User: The target is a NUDIX domain-containing protein: MNDLSTHGIVAIVKNSEGKFLFLEDAREQMKGHWAPPHGRCENSDITEENSVKREVKEETGLDVKPLRVVLTQPADTKVKTVSFWLVETRGHTVTLDEESSRFGWYNAEEALQLLLYPGTKLFFEKVVRSEITLD

The starting design is a 64-residue minibinder: MRKRKEPIDRSRPYVREAYRLIQRLPPDEREVGEDLLEDYYNYMDSEQILEAAKIFVRRWRERQ

Predicted complex (target, then binder):
């Protein structure tokens, strides 16, 4: 990938209890819809790992350690590829930006009870079916 | 998440259909729906954008 700005990331942030971070959309019209931290990489990030750290820090205030890419999918929009990253944090204090109204820590089965955006829902369905491992 | 964005290429079939669905809504709902589609254009494929548009419209319909 020569141009990071055509790559997107989704950060699957896992805490010490093995639960994953989800953020509720702040738009009143989308109240009750949740997603992990996510965004488009920027060339100034230099590396994909830095994009992950930046997005999670901007959205949640957490310092994180990107561990590995779990899944990369093609896309046909501004981004040409999207990677789901397994990400670790030891942090406890979440400070949301204005794009999120609430946060929560959920295991995969709990997360599927939330109203999730389609890409996130499909991802966590695979986790519950053991088609994707997040250890 | 919502960042400074470049214009969406609406010529793509799934994106065009997504906008068609959103643009039939009342003006205030249209504005939010288009903002949602722009967010997704930064990290989703066009089929997922269409699915998001369908969810948005269904949720609006359920609130009526």
């Amino acid at each position: 990938m020569n141009d990071l700005s055509t790559h997107g990331i989704v950060a699957i942030v896992k805490n010490s209890e093995g639960k994953f971070l989800f953020l509720e959309d702040a738009r009143e019209q989308m109240k009750g819809h949740w997603a992990p931290p996510h965004g488009r990489c920027e060339n100034s990030d230099i590396t994909e790992e830095n994009s992950v750290k930046r997005e999670v820090k901007e959205e949640t205030g957490l310092d994180v350690k990107p561990l590995r890419v779990v899944l990369t999918q093609p896309a046909d929009t501004k981004v040409k590829t999207v990677s789901f990253w397994l990400v670790e944090t030891r942090g406890h204090t979440v400070t949301l930006d204005e794009e999120s109204s609430r946060f929560g820590w959920y295991n995969a089965e709990e997360a599927l009870q939330l109203l999730l955006y389609p890409g996130t829902k499909l991802f966590f369905e695979k986790v519950v079916r053991s088609e994707i491992t997040l250890d | 998440m919502r960042k400074r964005k470049e214009p969406i290429d609406r010529s793509r079939p799934y994106v065009r259909e997504a906008y068609r669905l959103i643009q039939r809504l009342p003006p205030d709902e249209r504005e939010v729906g288009e903002d949602l589609l722009e967010d997704y254009y930064n990290y989703m494929d066009s089929e997922q954008i269409l699915e998001a548009a369908k969810i948005f419209v269904r949720r609006w319909r359920e609130r009526q």

What is the site like?

Advisor: The target offers nonpolar surface at V10, M30, L115, Y117 and P118, positive charges at R27, R40 and K78, and hydrogen-bonding groups at H33, H38, D76 and T77. Every structure and effect here comes from comparing computed models, not from measurement.

User: For the first round, do L36Q and Y41R together improve recognition of the target?

Advisor: Both sit in the binder's second helix, with unknown contacts because the starting design cannot be placed reliably. Predicted recognition worsens, so neither is carried forward. The variant's placement is also uncertain, and neither swap can be blamed alone.

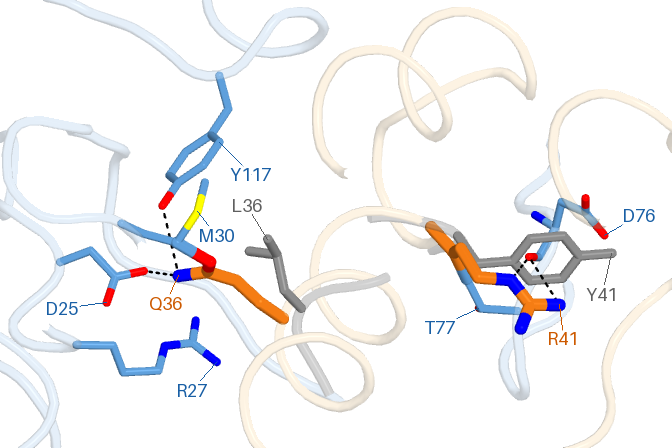
Y41R and L36Q near target R27, M30 and T77, with the old binder overlaid on the new pose, old side chains gray, new ones orange and target residues blue. Throughout, dashed lines are the polar contacts of just the one model drawn; the text follows the consensus of the predictions, so the two can differ.

User: If I introduce S46E in the third helix, what happens to binding?

Advisor: Predicted binding decreases, so S46 stays. Glutamate adds length and negative charge, but neither version docks clearly enough to show why that matters.

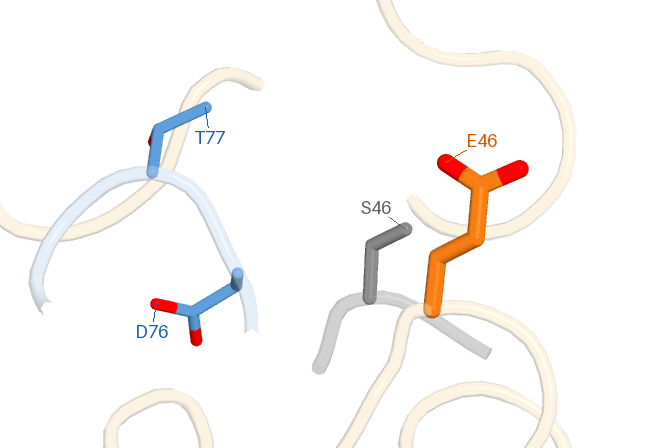
S46E beside target D76 and T77.

User: Does I55D, further along that helix, improve binding, or is it a liability?

Advisor: Neither; it's predicted to be about neutral, and I55 stays. The aspartate finds no lasting partner on the target.

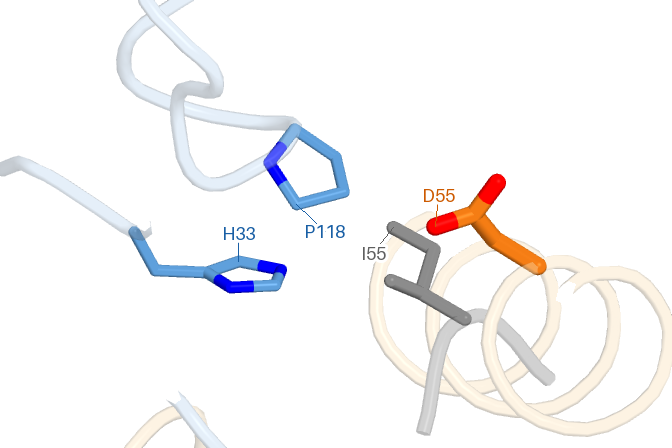
I55D with target H33 and P118.

User: Would R12N, in a binder loop, help or hurt the interaction?

Advisor: Neither, really, in the models. N12 hydrogen-bonds to target D76, apparently to little benefit, and is not retained.

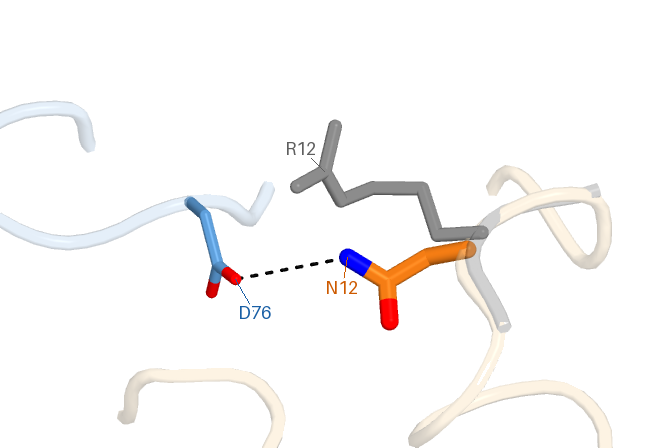
R12N beside target D76.

User: Give me a call on Y41K: keep, cut, or indifferent?

Advisor: Cut; predicted binding worsens. A positive charge might be unwelcome near target K78, though the uncertain placement makes that a guess.

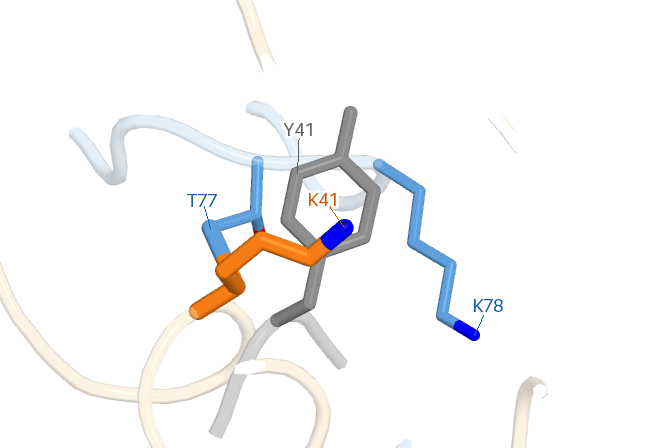
Y41K with target T77 and K78.

User: Does Y41T confer improved recognition?

Advisor: No; predicted recognition is essentially unaffected, so Y41 remains. With a small polar residue here, the binder still has no settled position.

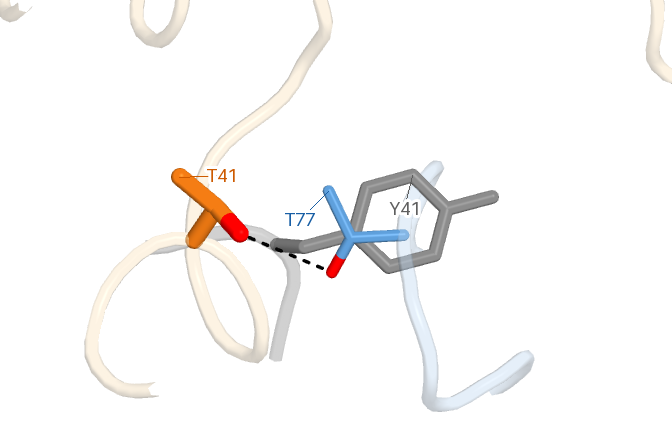
Y41T near target T77, with the old binder overlaid on the new pose.

User: Back in the loop, what happens to binding with R12E?

Advisor: Predicted binding stays put, and R12 remains. E12 brings a like charge close to target D76 without evident cost, suggesting that this position matters little in this design.

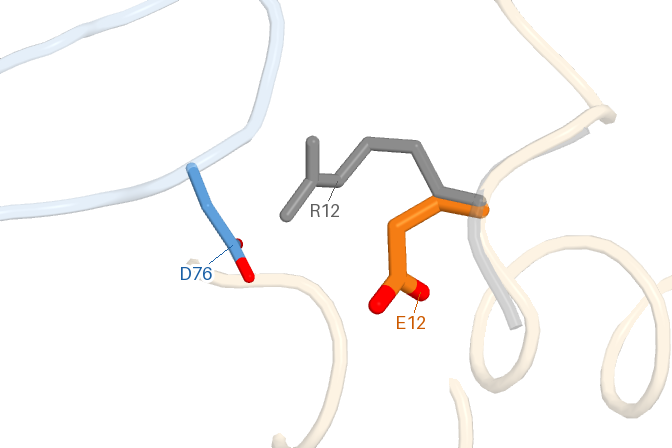
R12E beside target D76.

User: Does pairing V32L in the second helix with E51G in the third improve binding, or is it a liability?

Advisor: It's a predicted liability, and both are dropped. Glycine can destabilize a helix, but there are no dependable contacts to consult, and the leucine could also be responsible.

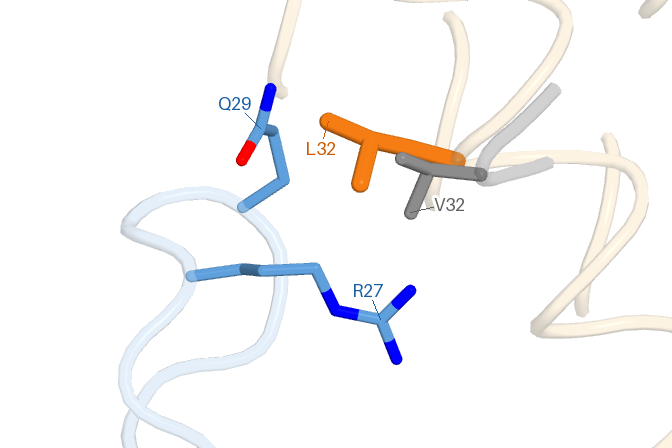
V32L near target R27 and Q29, with the old binder overlaid on the new pose.

User: Would K3D, in the binder's opening loop, help or hurt?

Advisor: Neither, by the prediction, so K3 stays. D3 rests against target R40 and hydrogen-bonds to its backbone, but also approaches target E42 and E55. Attraction and repulsion may cancel.

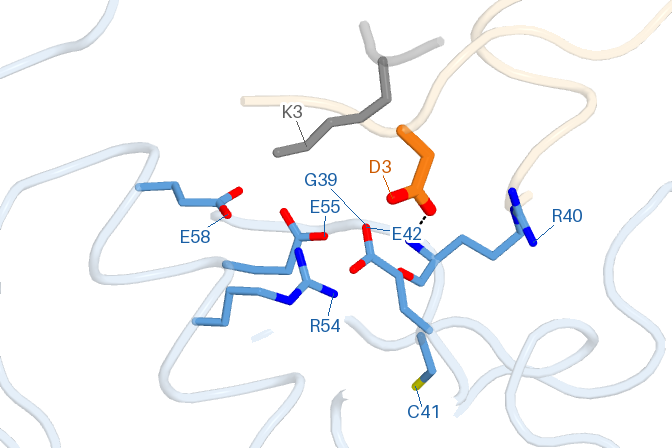
K3D among target R40, E42 and E55.

User: Keep, cut, or indifferent on E29A, in the second helix, with S46D?

Advisor: Cut; modelled binding worsens. Neither structure is trustworthy enough to explain it. The result echoes S46E, hinting that an acid at binder position 46 clashes with the charge of target D76, although E29A may contribute.

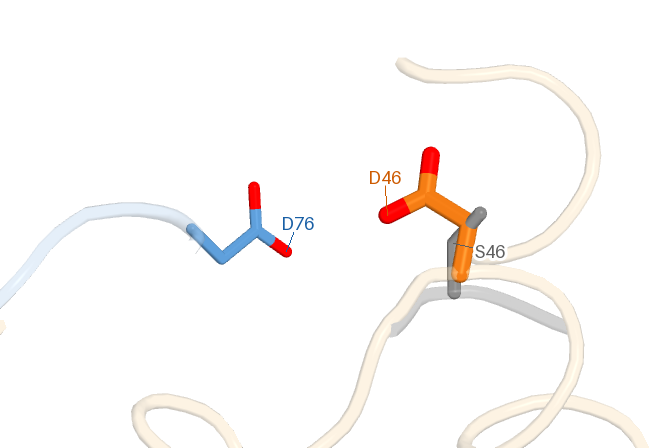
S46D near target D76, with the old binder overlaid on the new pose.

User: Does Y41M improve recognition?

Advisor: Yes, predicted recognition improves, making this the best design so far. M41 lies against target T77 and K78, and its backbone hydrogen-bonds to T77 and to the backbone of K78. Since lysine does worse and threonine changes little, this target loop seems to prefer a flexible, uncharged side chain with some reach.

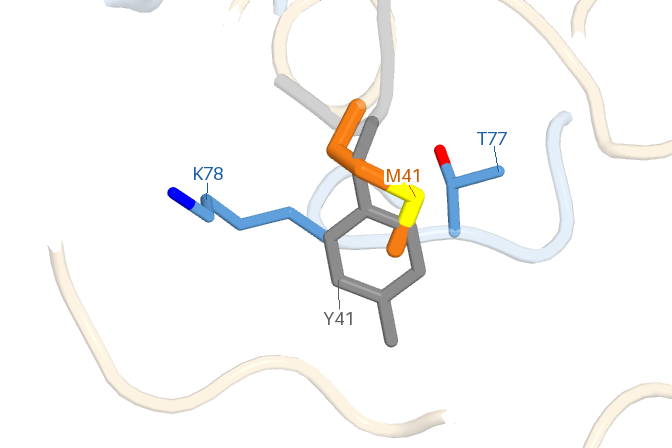
Y41M with target T77 and K78.

User: Next door, binder Y40 touches and hydrogen-bonds to target Y117. What happens to binding with Y40W?

Advisor: Predicted binding increases, and W40 is carried forward. It keeps the packing against Y117 without the hydrogen bond, so a broader ring may matter more than a hydroxyl.

The surrounding interface shifts too. Binder N42 gains a hydrogen bond to target K78, while binder Q48 and A52 settle against target P118 and Y117, respectively. Binder D35 loses its salt bridge to target R27, and binder M41 and Y43 lose hydrogen bonds to target K78 and H38.

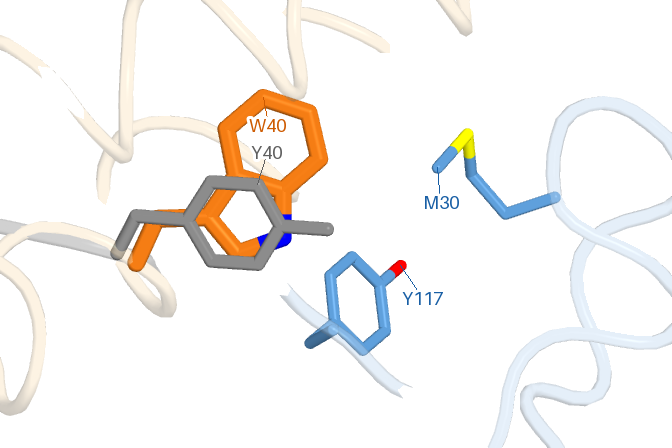
Y40W with target M30 and Y117.

User: R2, in the binder's opening loop, has no consistent target contact. Is R2N an improvement or a liability?

Advisor: Neither; it's computed to be neutral, and R2 stays. Asparagine is just as unengaged, which probably explains the result, though binder E29 slips away from target Q29.

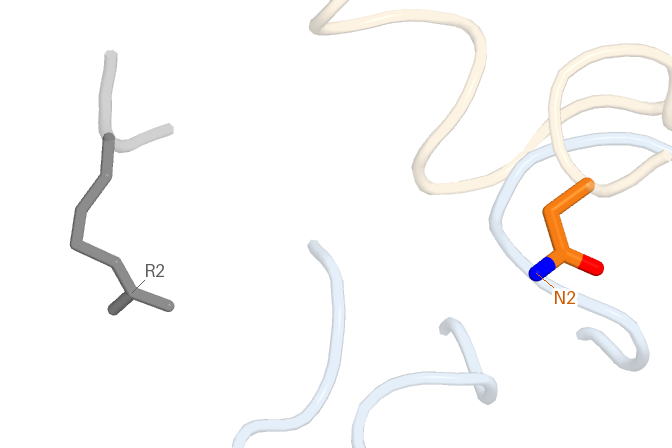
R2N, with the old binder overlaid on the new pose and no target residue near enough to draw.

User: N42, in the second helix, contacts target G39 and R40 and hydrogen-bonds to R40 and K78. Would N42W help or hurt?

Advisor: It's predicted to hurt, so N42 stays. Tryptophan presses against target R40, K78 and V79 but gives up those hydrogen bonds. Binder E38 and M41 gain interactions with target K78, while binder D39 ends up near the like charge of target E99. This spot likely suits a compact polar group better than bulk.

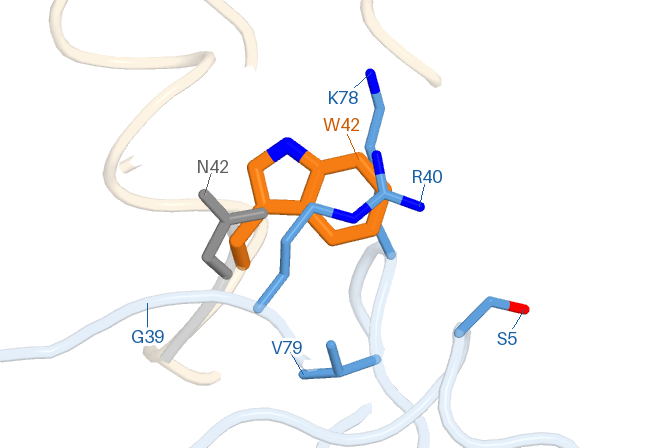
N42W among target G39, R40, K78 and V79.

User: Binder Y43, in a loop, sits against target V10 and H38, and F56, in the third helix, against target Q29 and M30. What's your call on Y43L with F56D?

Advisor: Cut; predicted binding worsens sharply. L43 touches target H38 and G39 but misses V10, and D56 only grazes target M30 and H33. Binder N42, A52 and I55 lose contacts as well. Stripping aromatic cover from nonpolar patches is a plausible cause, but the cost cannot be divided between the swaps.

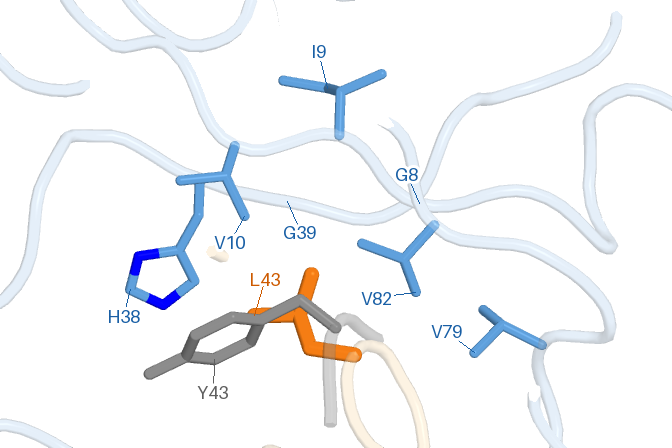
Y43L with target V10, H38 and G39.

User: Binder D45, in that loop, touches target A75, and R59, in the third helix, hydrogen-bonds to the backbone of target K31. Do D45S and R59S improve recognition?

Advisor: Yes, modelled recognition improves, and both join the best design so far. S45 still touches A75, while S59 hydrogen-bonds to target H33. Binder E38 gains a salt bridge to target K78, and the backbones of binder M41 and M44 bond to target K78 and T77, although binder Q48 leaves target P118. The smaller side chains may let the binder sit better against the target's T77 loop, but neither is tested alone.

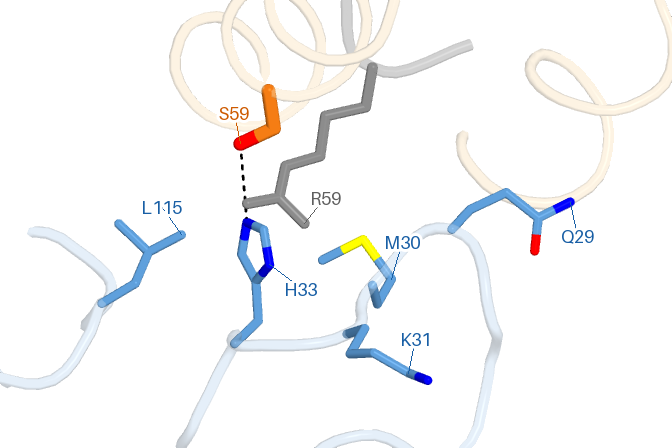
R59S with target M30, K31 and H33.

User: In the second helix, D28 just brushes target Q29, and L36 rests on target R27 and M30. What happens if I introduce D28N and L36Q?

Advisor: Predicted binding increases, and both are kept. N28 remains marginal, whereas Q36 hydrogen-bonds to R27 while still touching M30. Binder D35 regains its salt bridge to target R27, and binder V32 and Q48 meet target M30 and P118. Glutamine's polar tip plausibly suits the arginine, though its effect isn't isolated. L36Q also appears in the first round's losing pair, so the accompanying swap or the background seems to matter.

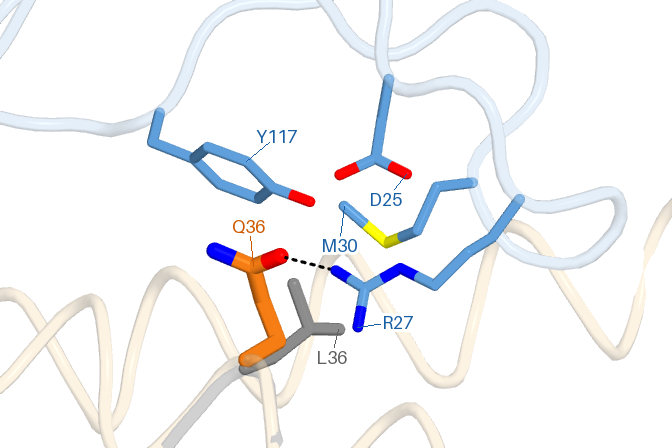
L36Q with target D25, R27, M30 and Y117.

User: Binder N28 skims target Q29, and the loop residue M44 bonds through its backbone to target T77. Is N28H with M44H an improvement or a liability?

Advisor: Neither; the pair is predicted to be neutral and is left out. H28 hardly reaches Q29, while H44 keeps the T77 bond and adds one to the backbone of target G119. That gain may be offset as binder D35 loses its salt bridge to target R27 and binder I55 leaves target Y117.

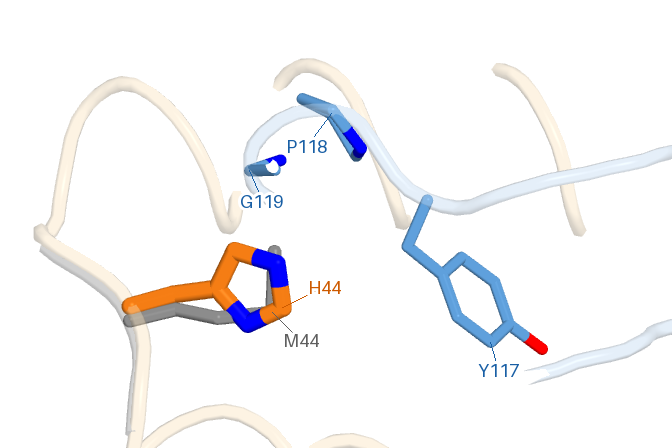
M44H with target Y117, P118 and G119.

User: In the third helix, S46 hydrogen-bonds to target D76 through both backbone and side chain, and I49 lightly touches target T77. Would S46V with I49Y help or hurt?

Advisor: Hurt, and by a large predicted margin, so both are discarded. V46 lies against D76 and makes a backbone bond with target A75, but the D76 hydrogen bonds vanish, and Y49 finds no stable partner. Binder R12, M41 and I55 lose some packing, while binder Y14 and Q48 gain some. Losing serine's hydroxyl would fit the other setbacks at position 46, though I49Y may share the blame.

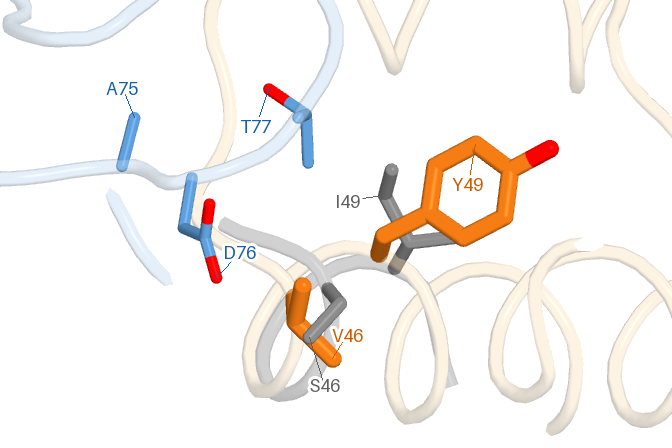
S46V and I49Y with target A75, D76 and T77.

User: Which design is best overall?

Advisor: The one carrying D28N, L36Q, Y40W, Y41M, D45S and R59S. It is predicted to bind far better than the start, with a confidently modelled interface.

Its sequence is: MRKRKEPIDRSRPYVREAYRLIQRLPPNEREVGEDQLEDWMNYMSSEQILEAAKIFVRSWRERQ

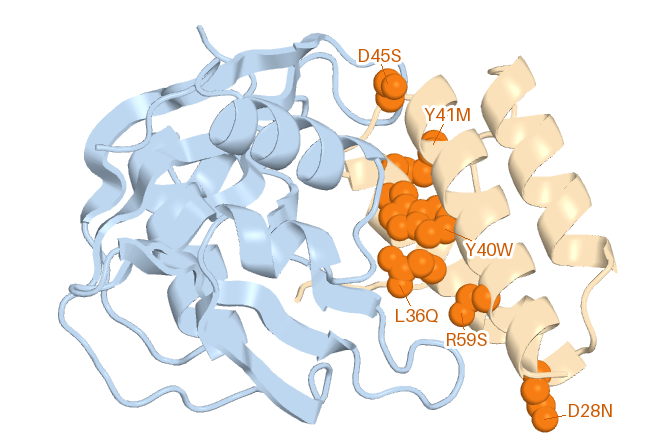
The final complex, with the target pale blue, the binder pale orange and side chains that differ from the start as orange spheres.

User: So what does this target want from a binder?

Advisor: The predictions favor an interface centered on the binder's second helix and the loop after it. The clearest evidence comes from single swaps: flexible, nonpolar M41 against target T77 and K78, broad aromatic W40 on target Y117, and compact polar N42 bonding to target R40. Small, hydrogen-bonding S46 facing target D76 is also favored, since every design that replaces it ranks lower.

Paired swaps give less certain support to Q36 at target R27 and M30, serines at binder positions 45 and 59, and aromatic Y43 and F56 over target V10 and M30. Around these, binder D35 and E38 form salt bridges with target R27 and K78, and the third helix covers target L115, Y117 and P118.

The predictions argue against positive charge at binder position 41, a bulky ring at 42, acids at 46, and removing the aromatics at 43 and 56 together. Swaps at binder positions 2, 3 and 12 make little difference, even where they add a hydrogen bond, so a new contact alone is no assurance of better predicted binding.